# Redesigning an antibody against a UPF0235 protein

The antibody in this study covered a patch formed mainly by its target's C-terminal helix and a nearby strand, where greasy side chains lay among charged ones and exposed backbone. The target was UPF0235 protein DCR71_04990 from Dehalococcoidia. Every structure and binding effect here is a model's presumably reasonable guess, and none was measured.

Target sequence: MPLDLQNTDESHAKIAVQITPSASKNEVIGMQNDVLRIKISAPPVKGKANKELIDYLSHLLGISKDRLDIIKGHTSKNKLISIEGLSKISVLEKILSDTTR

Starting antibody Fv: VH: QVQLVQSGAEVKKPGSSVKVSCKASGGNFRKFAFSWVRQAPGQGLEWMGGIQLLLGMTNYAQKFQGRVTITADESTSTAYMELSSLRSEDTAVYYCARGQFVGDDISGRVSAKTDIWGQGTTVTVSS VL: QSALTQPASVSASPGQSITISCTGTSSEIGNNDRISWYQQHPGKAPKLLIFDVSKRPSGVSHRFSGSKSGNTASLTISGLQAEDEADYYCASRPSLVTSVFGTGTKVTVL

Co-folded model of the target and the binder:
Amino acid sequence: MPLDLQNTDESHAKIAVQITPSASKNEVIGMQNDVLRIKISAPPVKGKANKELIDYLSHLLGISKDRLDIIKGHTSKNKLISIEGLSKISVLEKILSDTTR
Amino acid sequence: QVQLVQSGAEVKKPGSSVKVSCKASGGNFRKFAFSWVRQAPGQGLEWMGGIQLLLGMTNYAQKFQGRVTITADESTSTAYMELSSLRSEDTAVYYCARGQFVGDDISGRVSAKTDIWGQGTTVTVSS
Amino acid sequence: QSALTQPASVSASPGQSITISCTGTSSEIGNNDRISWYQQHPGKAPKLLIFDVSKRPSGVSHRFSGSKSGNTASLTISGLQAEDEADYYCASRPSLVTSVFGTGTKVTVL
């Protein structure tokens, strides 16, 4: 799939993720078959992993948590995340970026 | 102190293959984008293809599709370019180049720059 | 596919300013701010002068500046010096793993 747009239109990105809970740290592992693989440092109990995932994505993308929503897979390692106000390409670029500050 | 060090010059016969290596020092190898660019004698720079390891993305210029394979080995921080079915017109200097993505906390935009180049690898194809 | 279009050569006397154009499509240039300029002396690898249309990496002289209007990007070299005699290439990165180079411009200092 070509990722050839740099300009962001305001939109809702939908990103498939696969989490590995109970990891030693939060970490983006990579993308395979259009699924973003993420290690999450919280256990997969009582919504703790979901909360940590949203906290991590909020920090990584530099956006408030209320712009992030798990729309599918609340009890599954395979989740669909909605991200308000970013395109899918913008999300991937932010994941790749190093901050100069 | 970041460097890209490429493998040495190669002399090849038509119809054979060449695999050029590009070892990166420093940094966050999986987050970089690596490009392969060649330059035939007296000619301009020609993009061949690129790889971004973290996202698992690879793309090739249409001219080289089917003949070029670009890979990377994270454990050795080395990118590779293999060109098959060599012809005399493939005689060129082959460069690897590293692209970096940098965020701006104020604007929220992501810059992309290709600031580090390997020294080049001369491949000569002659019978 | 198609290289970005640059003039084949530009020349000027020391101290003058020159501008090198780089023209492509809207996806390559007009709607894409990932435009870079490279300097290449004979036998050397290219050196990055400008990225993101107009940004200079550290260590690059302020005599080099970049701009864009429509589908044309421009590199300006002010206060031309003998060491500026080289080949210059623009490049566009329209996607994360796709780049395209310009045809190259030989700059001659008279």

HC and LC mark the antibody's heavy and light chains, each numbered sequentially; residues without those labels belong to the target. Each mutant was built on, and compared with, the best design so far, called the template.

## 1. HC Gln100→Asn and LC Pro94→Leu

HC Gln100, in CDR-H3, had no steady target contact, while LC Pro94, in CDR-L3, grazed Leu3, Asp4 and Leu5. The pair was predicted to be highly beneficial for binding, and this mutant became the template.

Neither new residue held a steady contact, but the pose shifted: HC Lys31 now packed against Leu96, HC Phe101 against Glu93, and LC Arg34 against Ile89. The benefit was probably indirect, perhaps from reshaped loops.

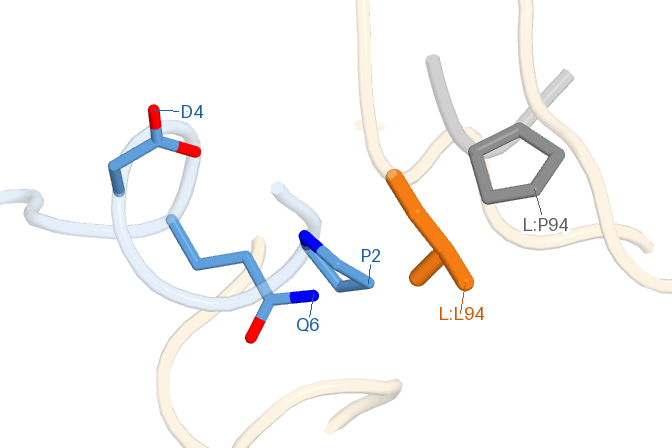
LC Pro94→Leu near Pro2, Asp4 and Gln6, with the old side chain gray, the new one orange and target residues blue. Each close-up shows one of several predicted models, with close polar atoms joined by dashes; the text counts only contacts that most of the models share.

## 2. HC Leu54→Asp and LC Leu94→Pro

HC Leu54, in CDR-H2, rested on Leu96; LC Leu94 had no lasting contact. With these replacements, the antibody was expected to bind far less tightly.

No reliable pose emerged. Aspartate would put a charge against a greasy side chain, although restoring the proline may also have undone part of the earlier gain.

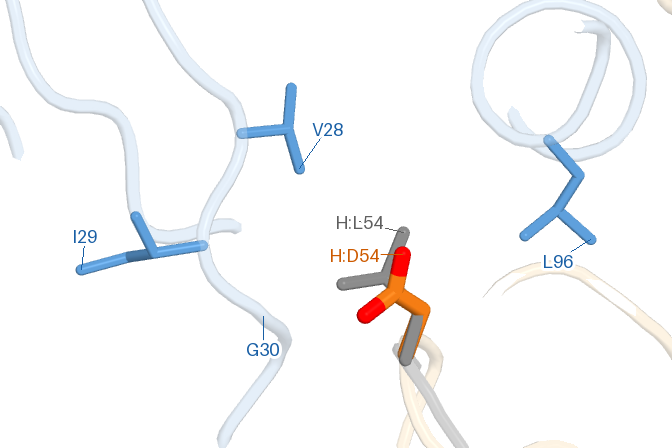
HC Leu54→Asp, overlaid on the template's pose, with Val28, Ile29, Gly30 and Leu96.

## 3. HC Leu55→Asp and HC Phe101→Leu

HC Leu55 nestled among Met31, Leu92 and Leu96, and HC Phe101 lay against Glu93, Leu96 and Ser97. Bearing both replacements, the antibody bound much less strongly in the prediction.

The model could not place it with confidence. Burying a carboxylate among hydrophobic residues was probably costly, as might have been losing the broad aromatic ring.

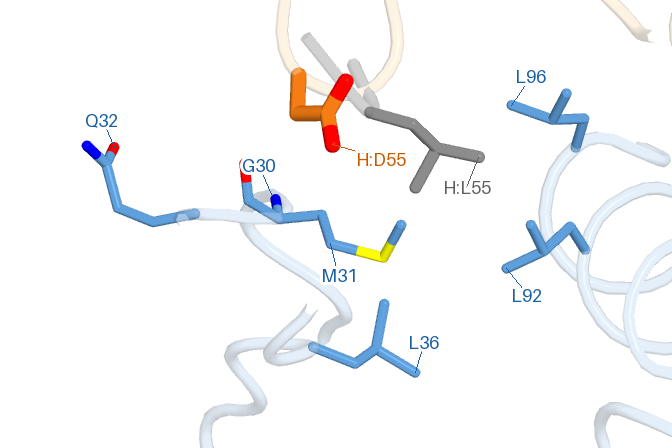
HC Leu55→Asp, overlaid on the template's pose, with Met31, Leu36, Leu92 and Leu96.

## 4. HC Leu55→Glu and LC Leu96→Asp

HC Leu55 touched Met31, Leu92 and Leu96, while LC Leu96, in CDR-L3, met the target's Leu92, Glu93 and Leu96. Judged against the template, this mutant's predicted hold was far looser.

Its pose was uncertain. Both replacements brought negative charge to the same greasy patch, and the aspartate may also have repelled Glu93.

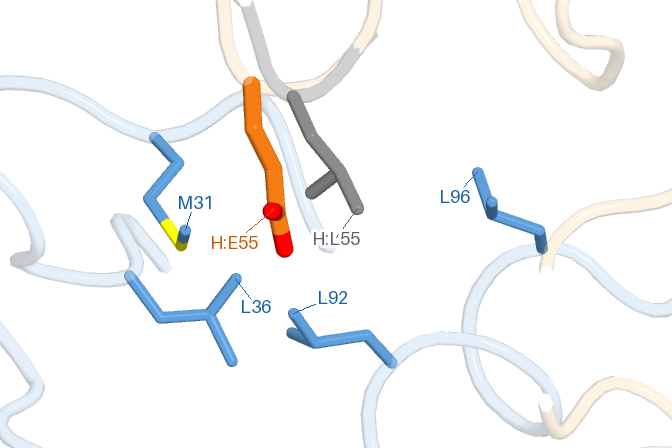
HC Leu55→Glu, overlaid on the template's pose, with Met31, Leu36, Leu92 and Leu96.

## 5. HC Lys31→Arg and LC Arg34→Tyr

HC Lys31, in CDR-H1, leaned on Leu96. LC Arg34, in CDR-L1, touched Ile89 and formed a salt bridge with Glu93. Introducing the pair brought a decline in predicted binding.

In a shifted pose, HC Arg31 packed against Asp98 and hydrogen-bonded to the backbone of Ile95 and Asp98. HC Leu54 gained a backbone bond with Met31. LC Tyr34 reached Glu93 with only a neutral hydrogen bond, so losing the salt bridge may have outweighed these additions.

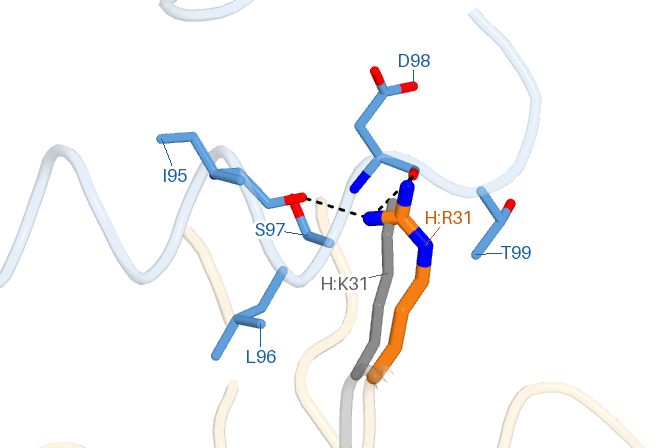
HC Lys31→Arg beside the target stretch from Ile95 to Thr99.

## 6. HC Leu54→Ile, HC Gly103→Ser and HC Arg109→Trp

HC Leu54 contacted Leu96. In CDR-H3, HC Gly103 brushed Ser97 and HC Arg109 had no steady partner. When these replacements were made, computed binding went down sharply.

No dependable pose was found. Isoleucine branches closer to the backbone than leucine and may have fitted poorly, but either CDR-H3 change could have disturbed that loop.

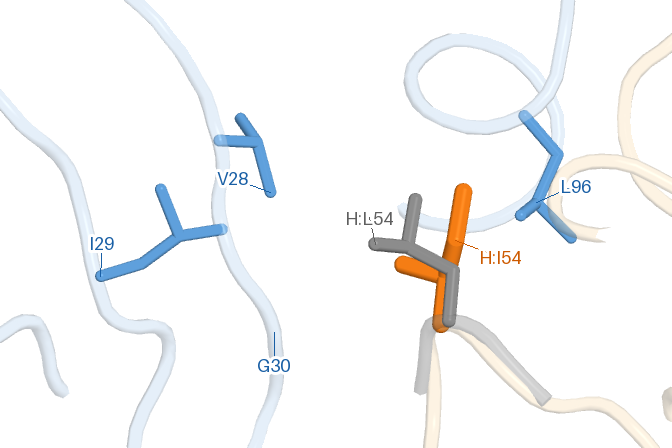
HC Leu54→Ile, overlaid on the template's pose, with Val28, Ile29, Gly30 and Leu96.

## 7. HC Gln52→Arg and LC Ser95→Ile

HC Gln52, in CDR-H2, packed against Leu96, and LC Ser95 only skimmed Ile89. Relative to the template, the combination was predicted to be strongly detrimental to binding.

The complex lacked a trustworthy pose. A long, charged arginine may have been hard to accommodate beside Leu96, and the bulkier isoleucine could have crowded CDR-L3.

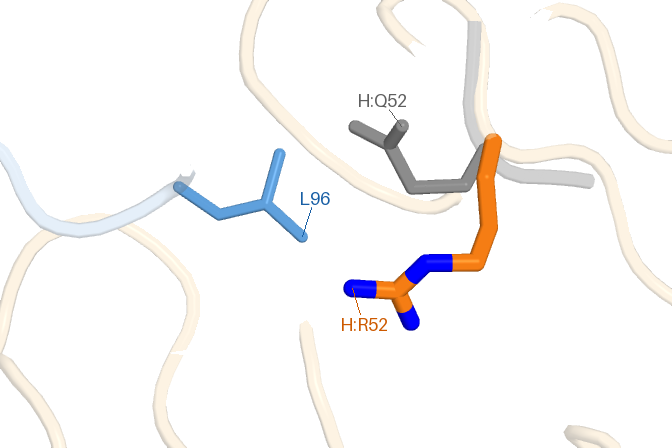
HC Gln52→Arg, overlaid on the template's pose, with the target's Leu96.

## 8. HC Arg30→Tyr, LC Arg34→Ser and LC Leu96→Lys

HC Arg30 hydrogen-bonded to the backbone of Ile29, LC Arg34 engaged Ile89 and Glu93, and LC Leu96 lay on the target's Leu92, Glu93 and Leu96. With these replacements, much weaker binding was expected.

The model settled on no clear pose. Both arginines' polar contacts were put at risk and a charge faced the helix's leucines, so several causes were plausible.

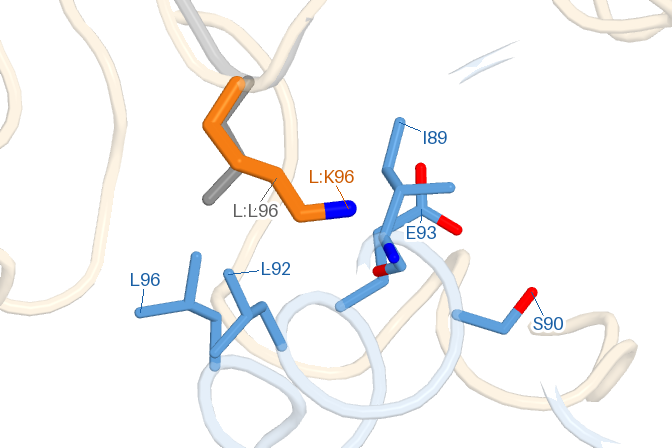
LC Leu96→Lys, overlaid on the template's pose, with the target's Ile89, Leu92, Glu93 and Leu96.

## 9. HC Arg109→Tyr and LC Ser95→Thr

HC Arg109 made no regular contact with the target, and LC Ser95 just reached Ile89. Carrying both replacements, the antibody was modelled as binding far less strongly.

It had no convincing pose, which the old contacts did not explain. These residues may have helped maintain the shapes of their loops.

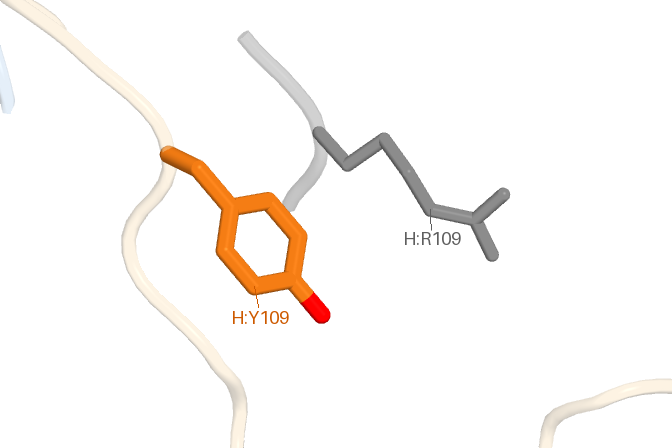
HC Arg109→Tyr, overlaid on the template's pose, with no target residue near enough to draw.

## 10. HC Gly56→Ser, HC Phe101→Tyr and LC Arg93→Leu

HC Gly56, in CDR-H2, had no steady contact. HC Phe101 covered Glu93, Leu96 and Ser97, and LC Arg93 formed a salt bridge with the target's Glu93. This mutant's predicted hold was firmer than the template's, and all three replacements were carried forward.

As the pose shifted, HC Ser56 and the backbone of HC Leu54 both hydrogen-bonded to the backbone of Met31. HC Tyr101 kept the ring's packing and added a backbone bond with Asp98. These gains may have outweighed the losses: LC Leu93 made no steady contact, and LC Arg34 left Ile89.

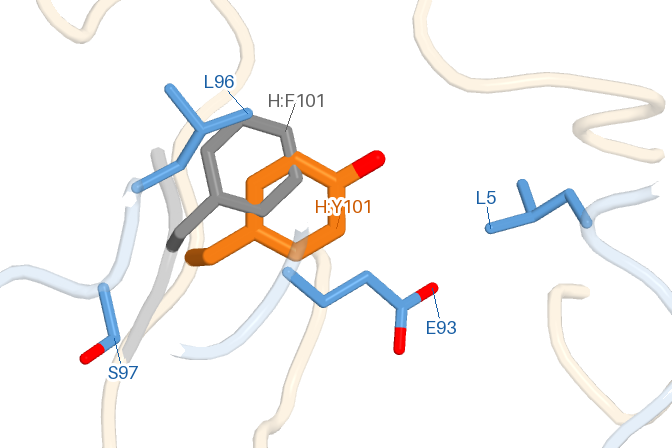
HC Phe101→Tyr with Leu5, Glu93, Leu96 and Ser97.

## 11. HC Leu55→Tyr and LC Asn32→Ala

HC Leu55 sat among Met31, Leu92 and Leu96, while LC Asn32, in CDR-L1, touched and hydrogen-bonded to Gln6. Introducing these replacements produced a steep decline in predicted binding.

The pose could not be pinned down. Tyrosine may have suited the leucine's niche poorly, and alanine could not supply asparagine's side-chain hydrogen bonding.

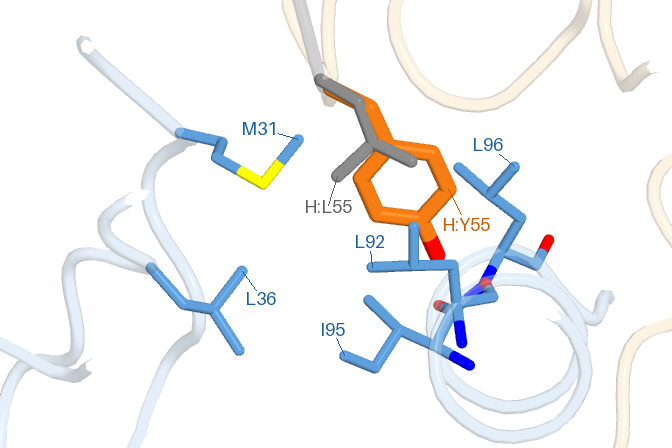
HC Leu55→Tyr, overlaid on the template's pose, with Met31, Leu36, Leu92, Ile95 and Leu96.

## 12. HC Gln52→Asp and HC Gly103→Ile

HC Gln52 rested against Leu96, and HC Gly103 lightly touched Ser97, Asp98 and Thr99. Once both were replaced, computed binding fell a long way.

No credible pose resulted. As with arginine earlier, a charge at HC position 52 may have been unwelcome beside Leu96. The branched isoleucine could also have strained CDR-H3.

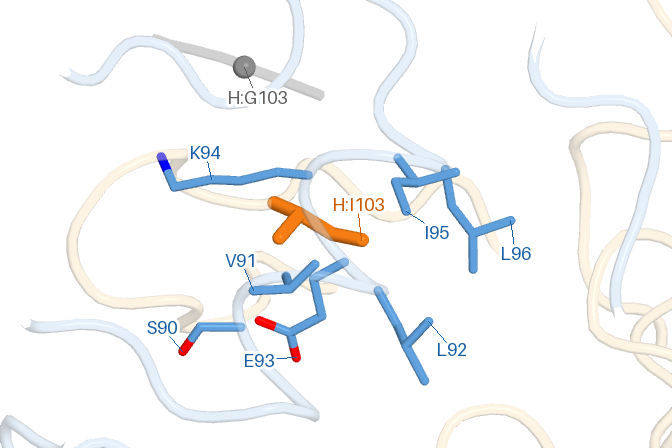
HC Gly103→Ile, overlaid on the template's pose, with the target stretch from Ser90 to Leu96.

## 13. HC Asn59→Asp and LC Leu94→Tyr

Neither HC Asn59, in CDR-H2, nor LC Leu94 steadily touched the target. The pair was predicted to be roughly neutral for binding, and the template was kept.

The new residues also stayed clear, which probably explained the tolerance. LC Leu96 lost contact with the target's Leu96 at no evident net cost.

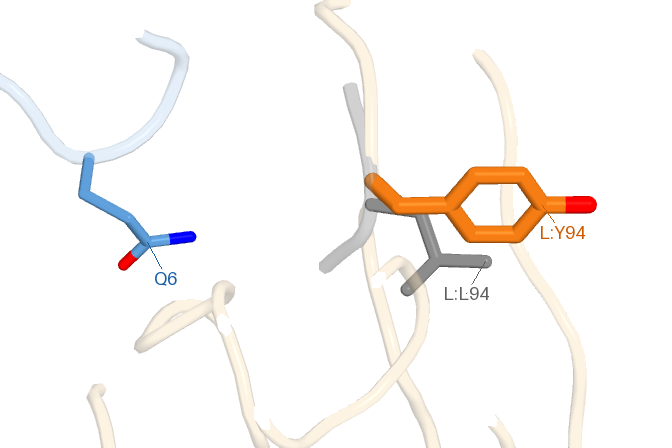
LC Leu94→Tyr near the target's Gln6.

## 14. HC Leu55→Ala and LC Leu96→Thr

Both leucines packed against the target's Leu92 and Leu96, and HC Leu55 also met Met31. With these replacements, the antibody was expected to bind much less tightly.

The model offered no secure pose. Neither replacement added charge, suggesting that smaller side chains simply left the hydrophobic patch poorly covered.

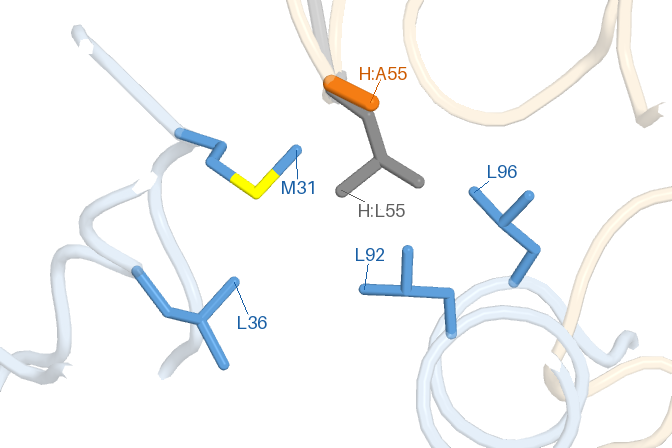
HC Leu55→Ala, overlaid on the template's pose, with Met31, Leu36, Leu92 and Leu96.

## 15. HC Leu54→Ile and LC Leu96→Gln

HC Leu54 touched the target's Leu96 and shared a backbone hydrogen bond with Met31. LC Leu96 lay against the target's Leu92 and Leu96. Bearing this pair, the antibody bound far less strongly in the model.

Its placement was unreliable. Glutamine's polar amide was probably a poor partner for leucines, though isoleucine at HC position 54 had now appeared in two much weaker predictions.

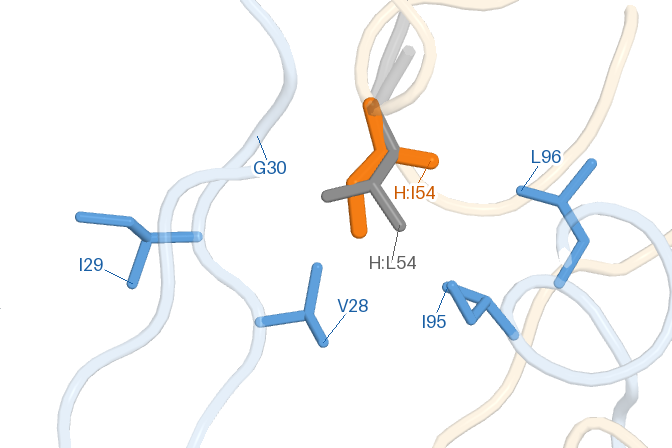
HC Leu54→Ile, overlaid on the template's pose, with Val28, Ile29, Gly30, Ile95 and Leu96.

## 16. HC Gly103→Lys and LC Leu96→Ile

HC Gly103 grazed Ser97, Asp98 and Thr99, while LC Leu96 contacted the target's Leu92 and Leu96. Compared with the template, this mutant had a firmer predicted hold, and it became the new template.

HC Lys103 hydrogen-bonded to the backbone of Leu60, on another helix. LC Ile96 kept both leucine contacts and added Glu93. In the shifted pose, HC Leu54 gained Gly30, HC Leu55 left Met31, and HC Lys31 lost Ile95 and Leu96. Lysine's reach, isoleucine's hydrophobic fit or both could have supplied the gain.

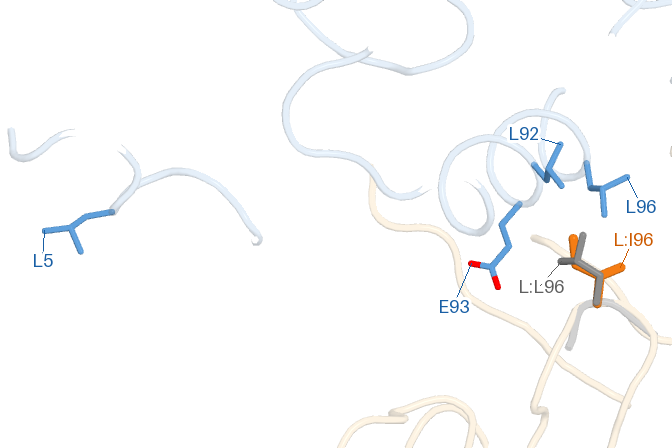
LC Leu96→Ile with the target's Leu5, Leu92, Glu93 and Leu96.

## 17. HC Leu54→Phe, HC Leu55→Tyr and HC Tyr101→Leu

HC Leu54 packed against Gly30 and Leu96 and bonded to Met31's backbone. HC Leu55 touched Leu92 and Leu96, and HC Tyr101 covered Glu93, Leu96 and Ser97. With all three replaced, predicted binding went down steeply.

HC Phe54 added contacts with Val28 and Ile29. HC Tyr55 added Met31 and Leu36, plus hydrogen bonds to the backbone of Leu92 and Leu96. HC Leu101 still packed on the same residues, and its backbone bonded to Thr100.

However, the pose moved. Although HC Lys31 regained Leu96, HC Gln52 lost it, and LC Ile96 lost both target leucines. The larger CDR-H2 rings may have levered those partners away.

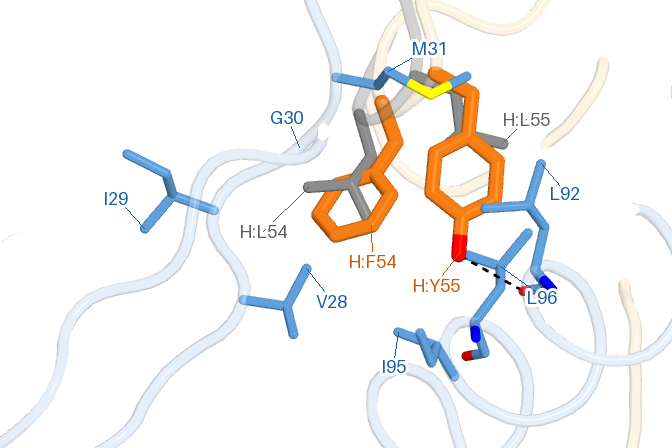
HC Leu54→Phe and HC Leu55→Tyr with Val28 through Met31, Leu92, Ile95 and Leu96.

## The final design and what the target favors

Mutant 16 was the best overall, with a confidently modelled interface and far better predicted binding than the start. It carried HC Gly56→Ser, Gln100→Asn, Phe101→Tyr and Gly103→Lys, together with LC Arg93→Leu, Pro94→Leu and Leu96→Ile.

Final antibody Fv: VH: QVQLVQSGAEVKKPGSSVKVSCKASGGNFRKFAFSWVRQAPGQGLEWMGGIQLLLSMTNYAQKFQGRVTITADESTSTAYMELSSLRSEDTAVYYCARGNYVKDDISGRVSAKTDIWGQGTTVTVSS VL: QSALTQPASVSASPGQSITISCTGTSSEIGNNDRISWYQQHPGKAPKLLIFDVSKRPSGVSHRFSGSKSGNTASLTISGLQAEDEADYYCASLLSIVTSVFGTGTKVTVL

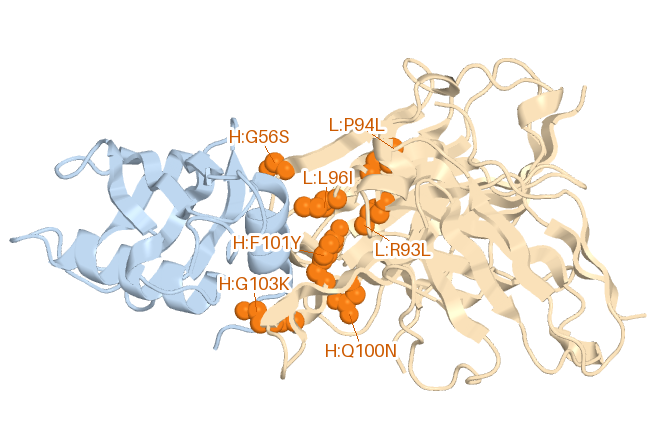
The final complex, with the target pale blue, the antibody pale orange and side chains that differ from the start as orange spheres.

Replacements always came in groups, so individual preferences remained inferences. Above all, the predictions favored close hydrophobic cover of the target's Leu92 and Leu96: leucines at HC 54 and 55, isoleucine or leucine at LC 96, and an aromatic ring at HC 101. Neutral HC Gln52 also met the target's Leu96, while HC Val110 lay along Glu93, Lys94 and Ser97.

Around that core, they favored polar partners for exposed backbone: HC Arg30 for Ile29, HC Ser56 for Met31, HC Lys31 for Asp98 and HC Lys103 for Leu60. LC Arg34 supplied a positive charge for Glu93.

The predictions argued against charge at HC 52, resizing or reshaping the CDR-H2 leucines, and polar or charged residues at LC 96. They also urged caution at HC Arg109 and LC Ser95, despite their scant contact. Extra contacts appeared worthwhile only while the core packing and the LC Arg34 salt bridge survived.